Designing a nanobody against Hsp20 from Hippea

The target is Hsp20, a small heat shock protein from Hippea, or possibly one domain of it.

Target sequence: MSQAIREIVRLLLIEKGPLWEPPCDIFEHKGVFTIELEITDLDTNKLSININDGKKITITGVKHKTIFKSSNYLRAERFFGSFKKQLDLPCSVRLKNIDYSDGILKITLIKE

Starting nanobody: EVQLVESGGGLVQAGGSLRLSCVASGISIEYASLAWYRQPPGNERDWVATIGIFNKKYADSVKGRFTVSRDNAKNTLYLQMNSLEPEDTATYYCWDRFDDIWGQGTLVTVSS

Modelled complex:
């Protein structure tokens, strides 16, 4: 592996890399909205959820990735580092519950 | 805009206690990841404590003596500091990681 490739991999693995967006599903049942974000290795101490104007949900956080510094990476596609997801809901909501399990961040919201 | 304003600093004798406040505006702190940092005179800022959605973390030097908490109704982050030592002398800052916003700081001086 060339030194230039190692440096590119190192830069992609720095703490302040580009913001990425986790894959997201949103569903509703009887006024309860559920947001599911696919995020492995979430740093649970660096997660923030904000609701603006009662219906604009901003989710920010950090995903860690184990880096094998002595290895030659032949492919490095997995997203890591700081992420941001901004979602609009059809009505005003209040946050009820937040759970993280099996690589899924689950946010439960109730219609106000 | 997001603003953080610290208060509660002052002069206290070793062994004493002090509670710092950080009032936030422009964000709700209820589901935010927030931190306390301190800058001793002539030194760099050091991490003190983080309060996240799921848990709290503390630097080893303050574990058991300091407690971080939040009051959602007042949109205020607290740092309760007990058993203060002269090495706790510093300007204390609160920090919103994802907006990268710092307060102006509040000075704590611990005399022996």
């Amino acid at each position: 592996m060339s030194q230039a490739i190692r440096e590119i991999v190192r830069l992609l693995l720095i703490e302040k890399g580009p913001l990425w967006e986790p894959p997201c599903d949103i569903f509703e049942h009887k006024g309860v909205f559920t947001i599911e974000l696919e995020i492995t290795d979430l740093d649970t101490n660096k997660l923030s959820i904000n609701i603006n104007d009662g219906k604009k949900i901003t989710i920010t956080g950090v995903k860690h990735k184990t880096i094998f510094k002595s290895s030659n990476y032949l492919r490095a596609e997995r997203f890591f580092g700081s992420f941001k997801k901004q979602l609009d809901l059809p009505c005003s909501v209040r946050l009820k519950n937040i759970d993280y399990s099996d690589g899924i961040l689950k946010i439960t919201l109730i219609k106000e | 805009e997001v603003q953080l304003v610290e208060s509660g600093g002052g002069l206290v004798q070793a062994g004493g206690s002090l509670r710092l406040s950080c009032v936030a505006s422009g964000i709700s702190i209820e589901y935010a990841s927030l931190a306390w940092y301190r800058q001793p005179p002539g030194n760099e800022r050091d991490w003190v404590a983080t309060i996240g959605i799921f848990n709290k973390k503390y630097a080893d030097s303050v574990k058991g003596r300091f407690t971080v908490s939040r009051d959602n109704a007042k949109n205020t982050l607290y740092l309760q500091m007990n058993s203060l030592e002269p090495e706790d002398t510093a300007t204390y800052y609160c920090w919103d990681r994802f907006d990268d916003i710092w307060g102006q700081g509040t000075l704590v001086t611990v005399s022996s």

The site comprises a target loop, Thr44 to Leu47, the strand continuing through Ser48, Ile49 and Asn50, and further strand residues Thr58, Thr60, Val62, Leu95 and Ile98. Numbering runs sequentially along each chain, without an antibody scheme. All structures and binding effects here are computed, not measured, and may be mistaken.

Each step makes substitutions in the current lead, the best nanobody so far. Initially that is the starting design, which the model cannot place reliably on the target.

The first step, Tyr31Glu + Ile53Leu + Phe98Tyr, ranks lower. It alters all three binding loops, CDR1, CDR2 and CDR3, but neither design docks convincingly, so contacts offer no explanation.

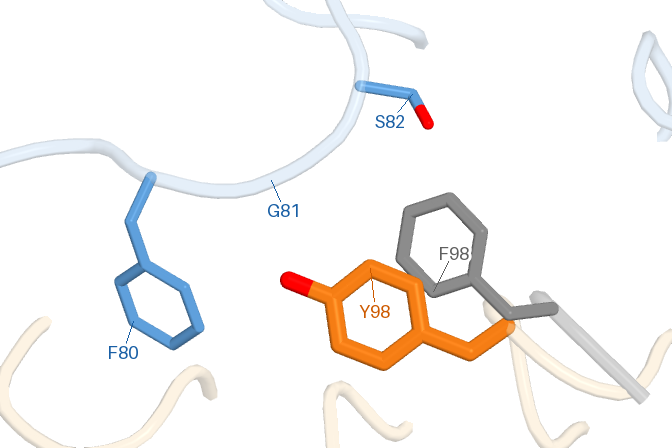
Phe98Tyr near target Phe80, Gly81 and Ser82, with the old binder overlaid on the new pose, the old side chain gray, the new orange and target residues blue. Dashes in these pictures mark polar contacts in a single prediction; the text goes by what most predictions agree on, which may be fewer bonds.

Gly52Pro + Phe54Tyr + Asn55Tyr, all in CDR2, gives a predicted loss. Proline restricts the backbone and the tyrosines add bulk, but placement remains too uncertain to assign a cause.

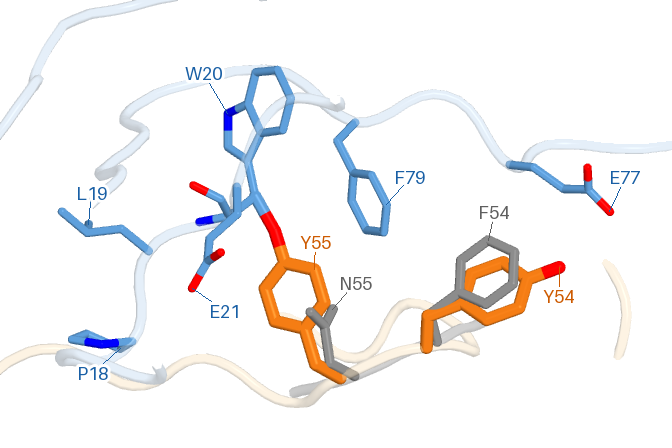
Phe54Tyr + Asn55Tyr near target Trp20, Glu21 and Phe79, with the old binder overlaid on the new pose.

With Arg97Lys in CDR3, predicted affinity falls. The positive charge is preserved, and there is still no dependable complex to interpret.

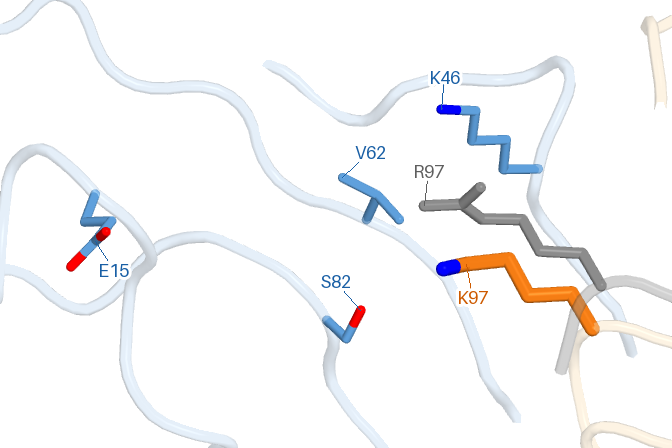
Arg97Lys with target Glu15, Lys46, Val62 and Ser82.

Ala32Val in CDR1 brings a large predicted gain and becomes the current lead. The nanobody now takes a defined position, with Val32 resting against target Ser48. A larger nonpolar side chain may help seat CDR1 along this strand.

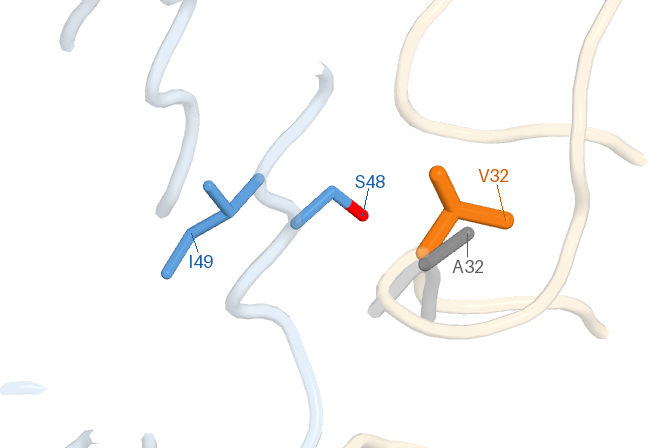
Ala32Val beside target Ser48 and Ile49.

Next door, Ser33Ile ranks far lower, and the docking becomes uncertain again. Ser33 hydrogen-bonds to the backbone of target Asn45, lies against Lys46, and bonds to Ser48 through its own backbone. Isoleucine is bulkier and has no hydroxyl, which probably suits this polar spot poorly.

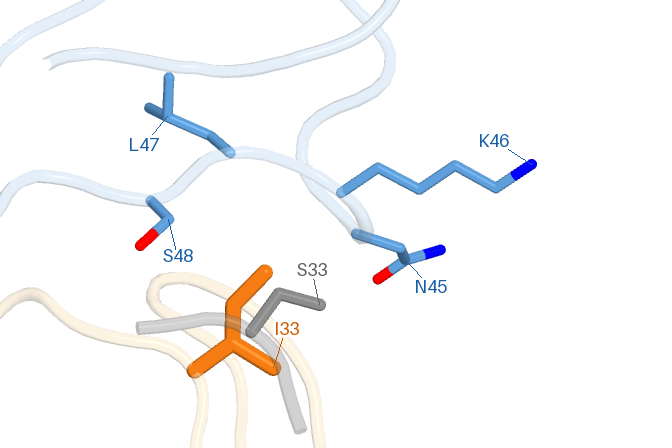
Ser33Ile with target Asn45, Lys46, Leu47 and Ser48.

Ser33Thr weakens predicted binding. Threonine keeps the hydroxyl and the Ser48 bond and packs against target Asn45 and Lys46, but its bond to the loop backbone moves from Asn45 to Leu47. Binder Thr50 and Asn55 also lose their hold on Asn45, a possible cost in this setting.

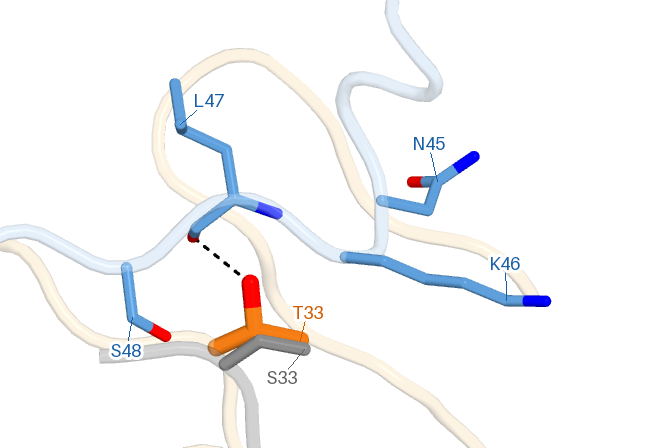
Ser33Thr with target Asn45, Lys46, Leu47 and Ser48.

Val32Ser + Thr50Asn + Phe98Leu is much less likely to bind, by the model, and has no reliable placement. In the lead, Val32 meets target Ser48, Thr50 in CDR2 meets Asn45, and Phe98 covers Ser48, Asn50, Thr58 and Thr60. Reduced nonpolar packing is a plausible cause, but the three effects cannot be separated.

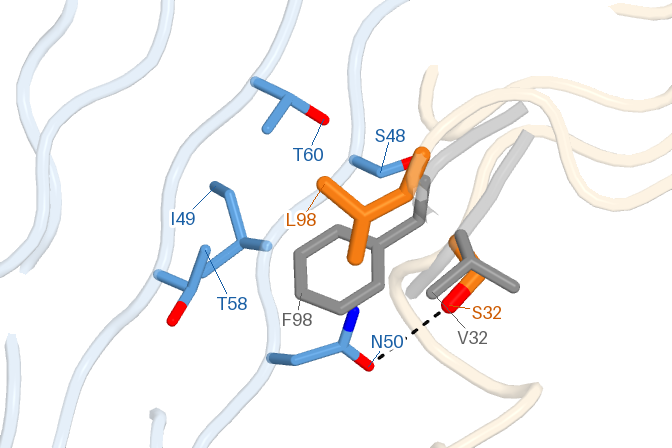
Val32Ser + Phe98Leu near target Ser48, Asn50, Thr58 and Thr60.

Lys57Asn in CDR2 ranks lower. Lysine packs against target Asn45, whereas asparagine hydrogen-bonds to it. Meanwhile binder Asn55 loses its packing and backbone bond with Asn45, so the new bond is an exchange rather than an addition.

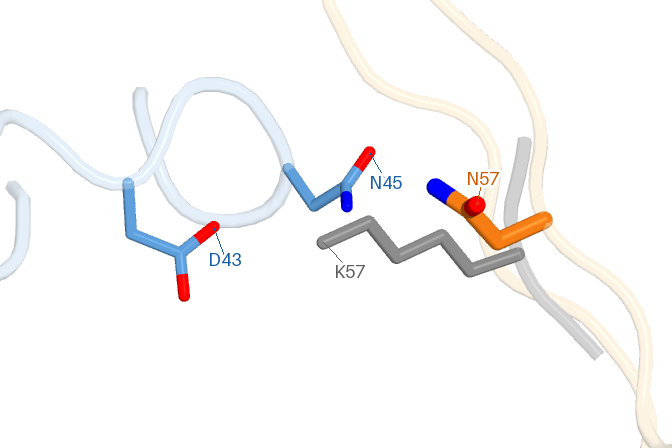
Lys57Asn beside target Asp43 and Asn45.

With Val32Leu + Ser33Thr + Lys57Asn, predicted affinity rises sharply, and all three are carried forward. Leu32 trades packing on target Ser48 for light contact from Leu47 to Asn50. Thr33 bonds to the Leu47 backbone and to Ser48, Asn57 bonds to Asn45, and binder Thr50 and Asn55 again loosen from Asn45. Two of these substitutions were losses alone, so context seems to matter. Leucine is untested alone, and the contacts do not explain the size of the gain.

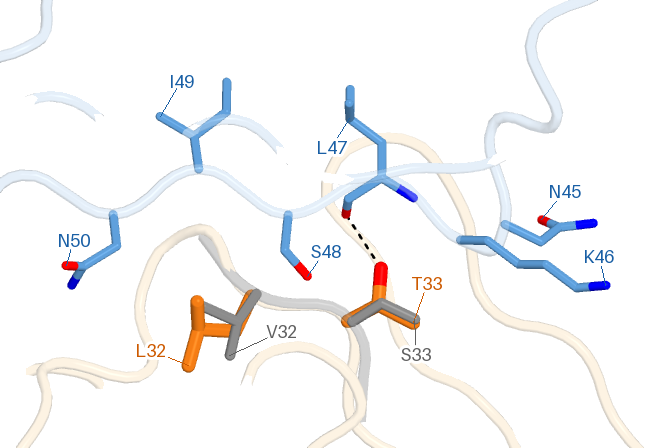
Val32Leu + Ser33Thr along target Asn45 to Asn50.

Thr33Met + Phe54Leu + Asn57Phe produces a large predicted loss and leaves the placement in doubt. It removes the polar groups facing target Leu47 and Asn45, plus the Phe54 ring that lies on Thr44, Leu47 and Ile98. Any of these could matter.

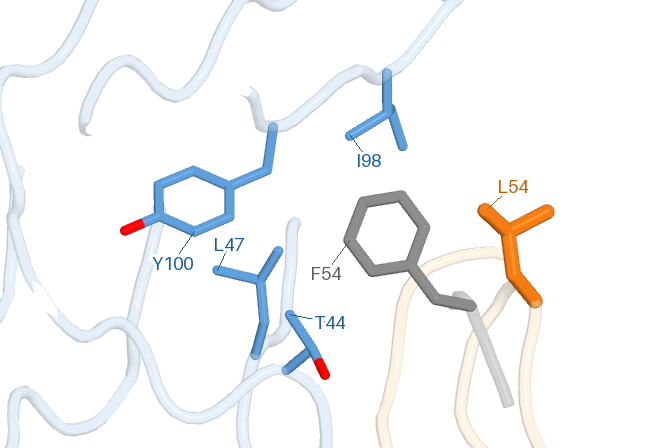
Phe54Leu near target Thr44, Leu47, Ile98 and Tyr100, with the variant overlaid on the earlier pose.

Phe98Tyr alone ranks far lower. Both rings cover target Ser48, Asn50, Thr58 and Thr60, so the contacts do not reveal why. The added hydroxyl may be crowded, or shielded from water without a good partner.

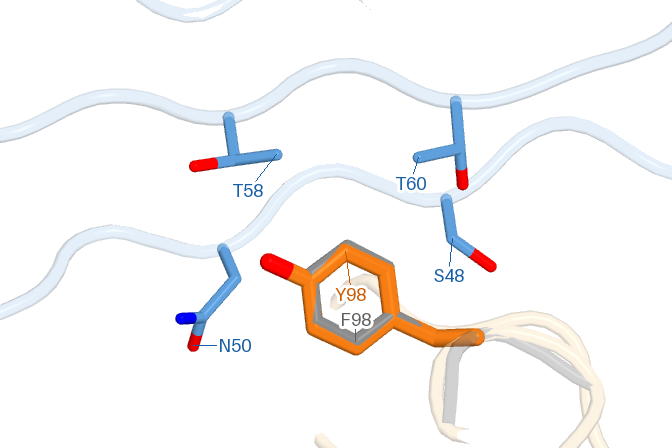
Phe98Tyr against target Ser48, Asn50, Thr58 and Thr60.

Predicted binding is much weaker for Ile27Val + Phe54Leu + Phe98Tyr. In CDR1, the shorter Val27 only grazes target Asn50, where isoleucine packed. Leu54 reaches Thr44 but misses Leu47 and Ile98, while binder Tyr31 leaves target Ile98 and binder Ile53 picks up Ser48. Tyr98 keeps the ring's contacts but was costly alone, so the others' shares are unclear.

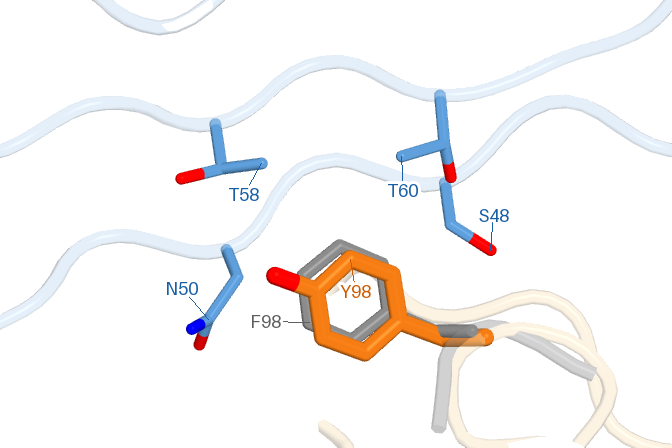
Phe98Tyr with target Ser48, Asn50, Thr58 and Thr60.

By itself, Phe54Leu lowers predicted affinity. Again it keeps target Thr44 and gives up Leu47 and Ile98, with the same shifts at binder Tyr31 and Ile53. The larger aromatic ring probably covers the hydrophobic patch around target Ile98 better.

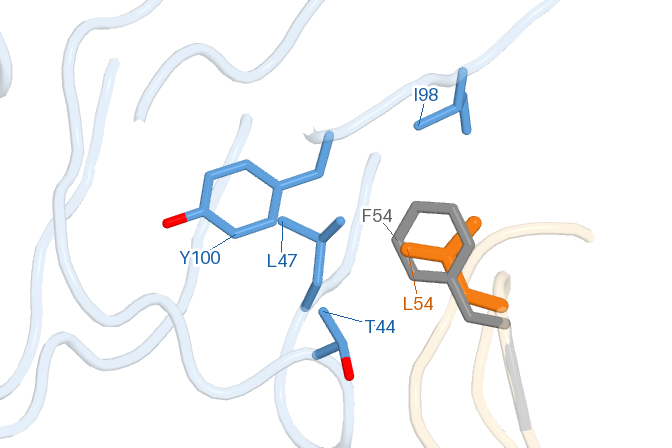
Phe54Leu with target Thr44, Leu47, Ile98 and Tyr100.

Ile53Trp + Asn55Leu + Phe98Thr ranks far lower, with no trustworthy complex. Ile53 had nestled against target Leu47, Ile49 and Ile98, and Asn55 had brushed Thr44 and Asn45. Tryptophan may be too large and threonine too small to replace the Phe98 ring, though neither is tested separately.

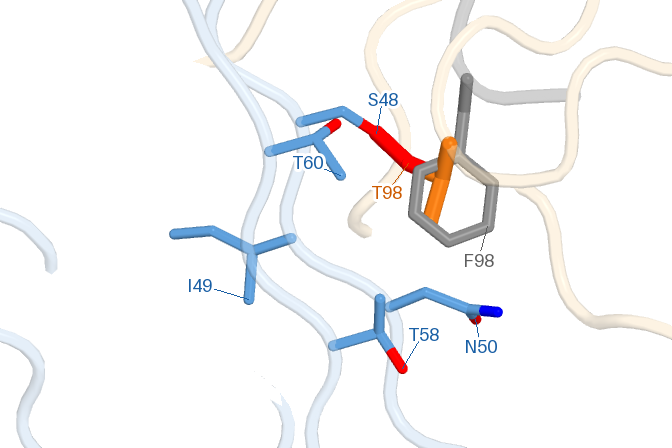
Phe98Thr near target Ser48, Asn50, Thr58 and Thr60.

Asn55Leu on its own is a large predicted loss. Like asparagine, leucine only skims target Thr44 and Asn45, and binder Phe54 slips off Leu47. These small changes explain little; asparagine may support the shape of CDR2 or better suit the polar surroundings.

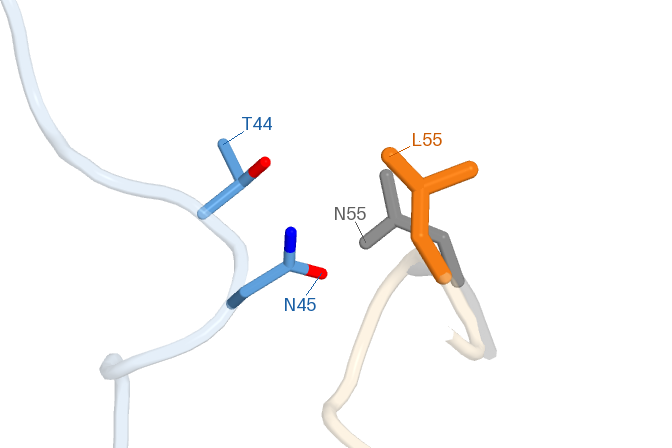
Asn55Leu beside target Thr44 and Asn45.

Asp99Ser in CDR3 ranks higher and becomes the current lead. Neither side chain touches the target steadily, and binder Phe54 loses target Leu47 here too, so contacts do not account for the gain. Removing a negative charge might act indirectly on the loop that carries Phe98.

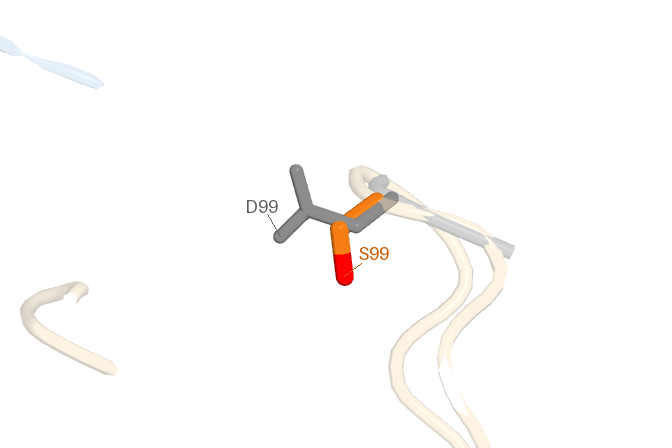
Asp99Ser, with no target residue close enough to draw.

With Ile53Arg, predicted affinity falls steeply and the model no longer settles on a placement. Isoleucine fits against target Leu47, Ile49 and Ile98, a nonpolar surface likely to disfavor a long, charged side chain.

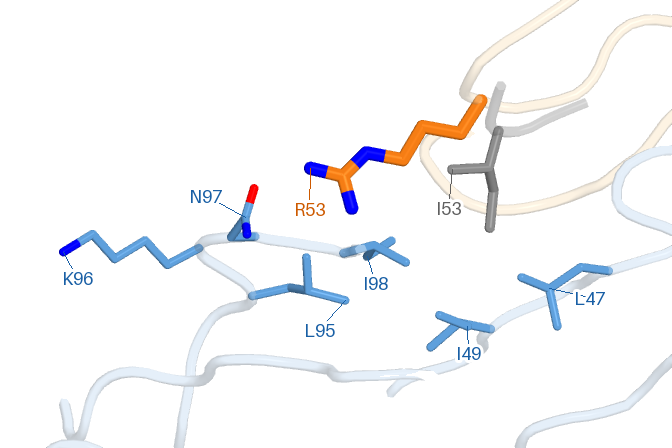
Ile53Arg near target Leu47, Ile49, Leu95 and Ile98, with the variant overlaid on the earlier pose.

Tyr31Asn + Leu32Ile + Thr50Asp is less likely to bind, by the model. Asn31 keeps the backbone-to-backbone bond with target Ile49 and contact with Ile98, but lacks tyrosine's packing on Ile49 and Leu95. Ile32 packs on Ser48, while Asp50 loses threonine's faint contact with Asn45. Binder Phe54 regains Leu47 and binder Ile27 leaves target Asn50. The missing ring is a plausible but unisolated cause.

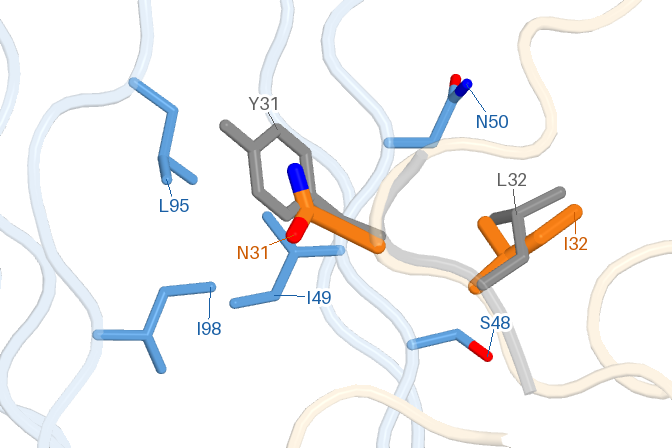
Tyr31Asn + Leu32Ile with target Ser48, Ile49, Asn50, Leu95 and Ile98.

The best design overall carries Ala32Leu + Ser33Thr + Lys57Asn + Asp99Ser. It ranks far higher than the start, and its interface is predicted with confidence.

Final nanobody: EVQLVESGGGLVQAGGSLRLSCVASGISIEYLTLAWYRQPPGNERDWVATIGIFNKNYADSVKGRFTVSRDNAKNTLYLQMNSLEPEDTATYYCWDRFSDIWGQGTLVTVSS

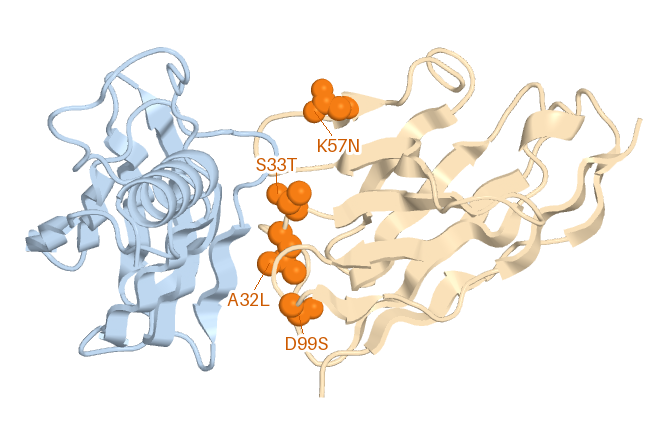
The final complex, with the target pale blue, the binder pale orange and side chains differing from the start as orange spheres.

Against this target, the predictions favor a CDR1 lying along the strand, with the binder's Tyr31 backbone bonded to target Ile49, Thr33 bonded to Leu47 and Ser48, and Ile27 against Asn50. Binder position 33 seems to need a small hydroxyl-bearing side chain and position 32 a nonpolar one larger than alanine. Leu32, Thr33 and Asn57, which bonds to target Asn45, are favored as a set.

The target's hydrophobic patch of Leu47, Ile49, Leu95 and Ile98 is best covered, in the model, by binder Tyr31, Ile53 and Phe54, while binder Phe98 lies across Ser48, Asn50, Thr58 and Thr60. Asn55 and Ser99 are preferred despite little or no direct contact. Binder Arg97 packs on target Lys46 despite their like charges, and its only replacement was tried before a reliable complex appeared. The predictions argue against isoleucine at binder position 33, arginine at 53, leucine at 54 or 55, and tyrosine at 98.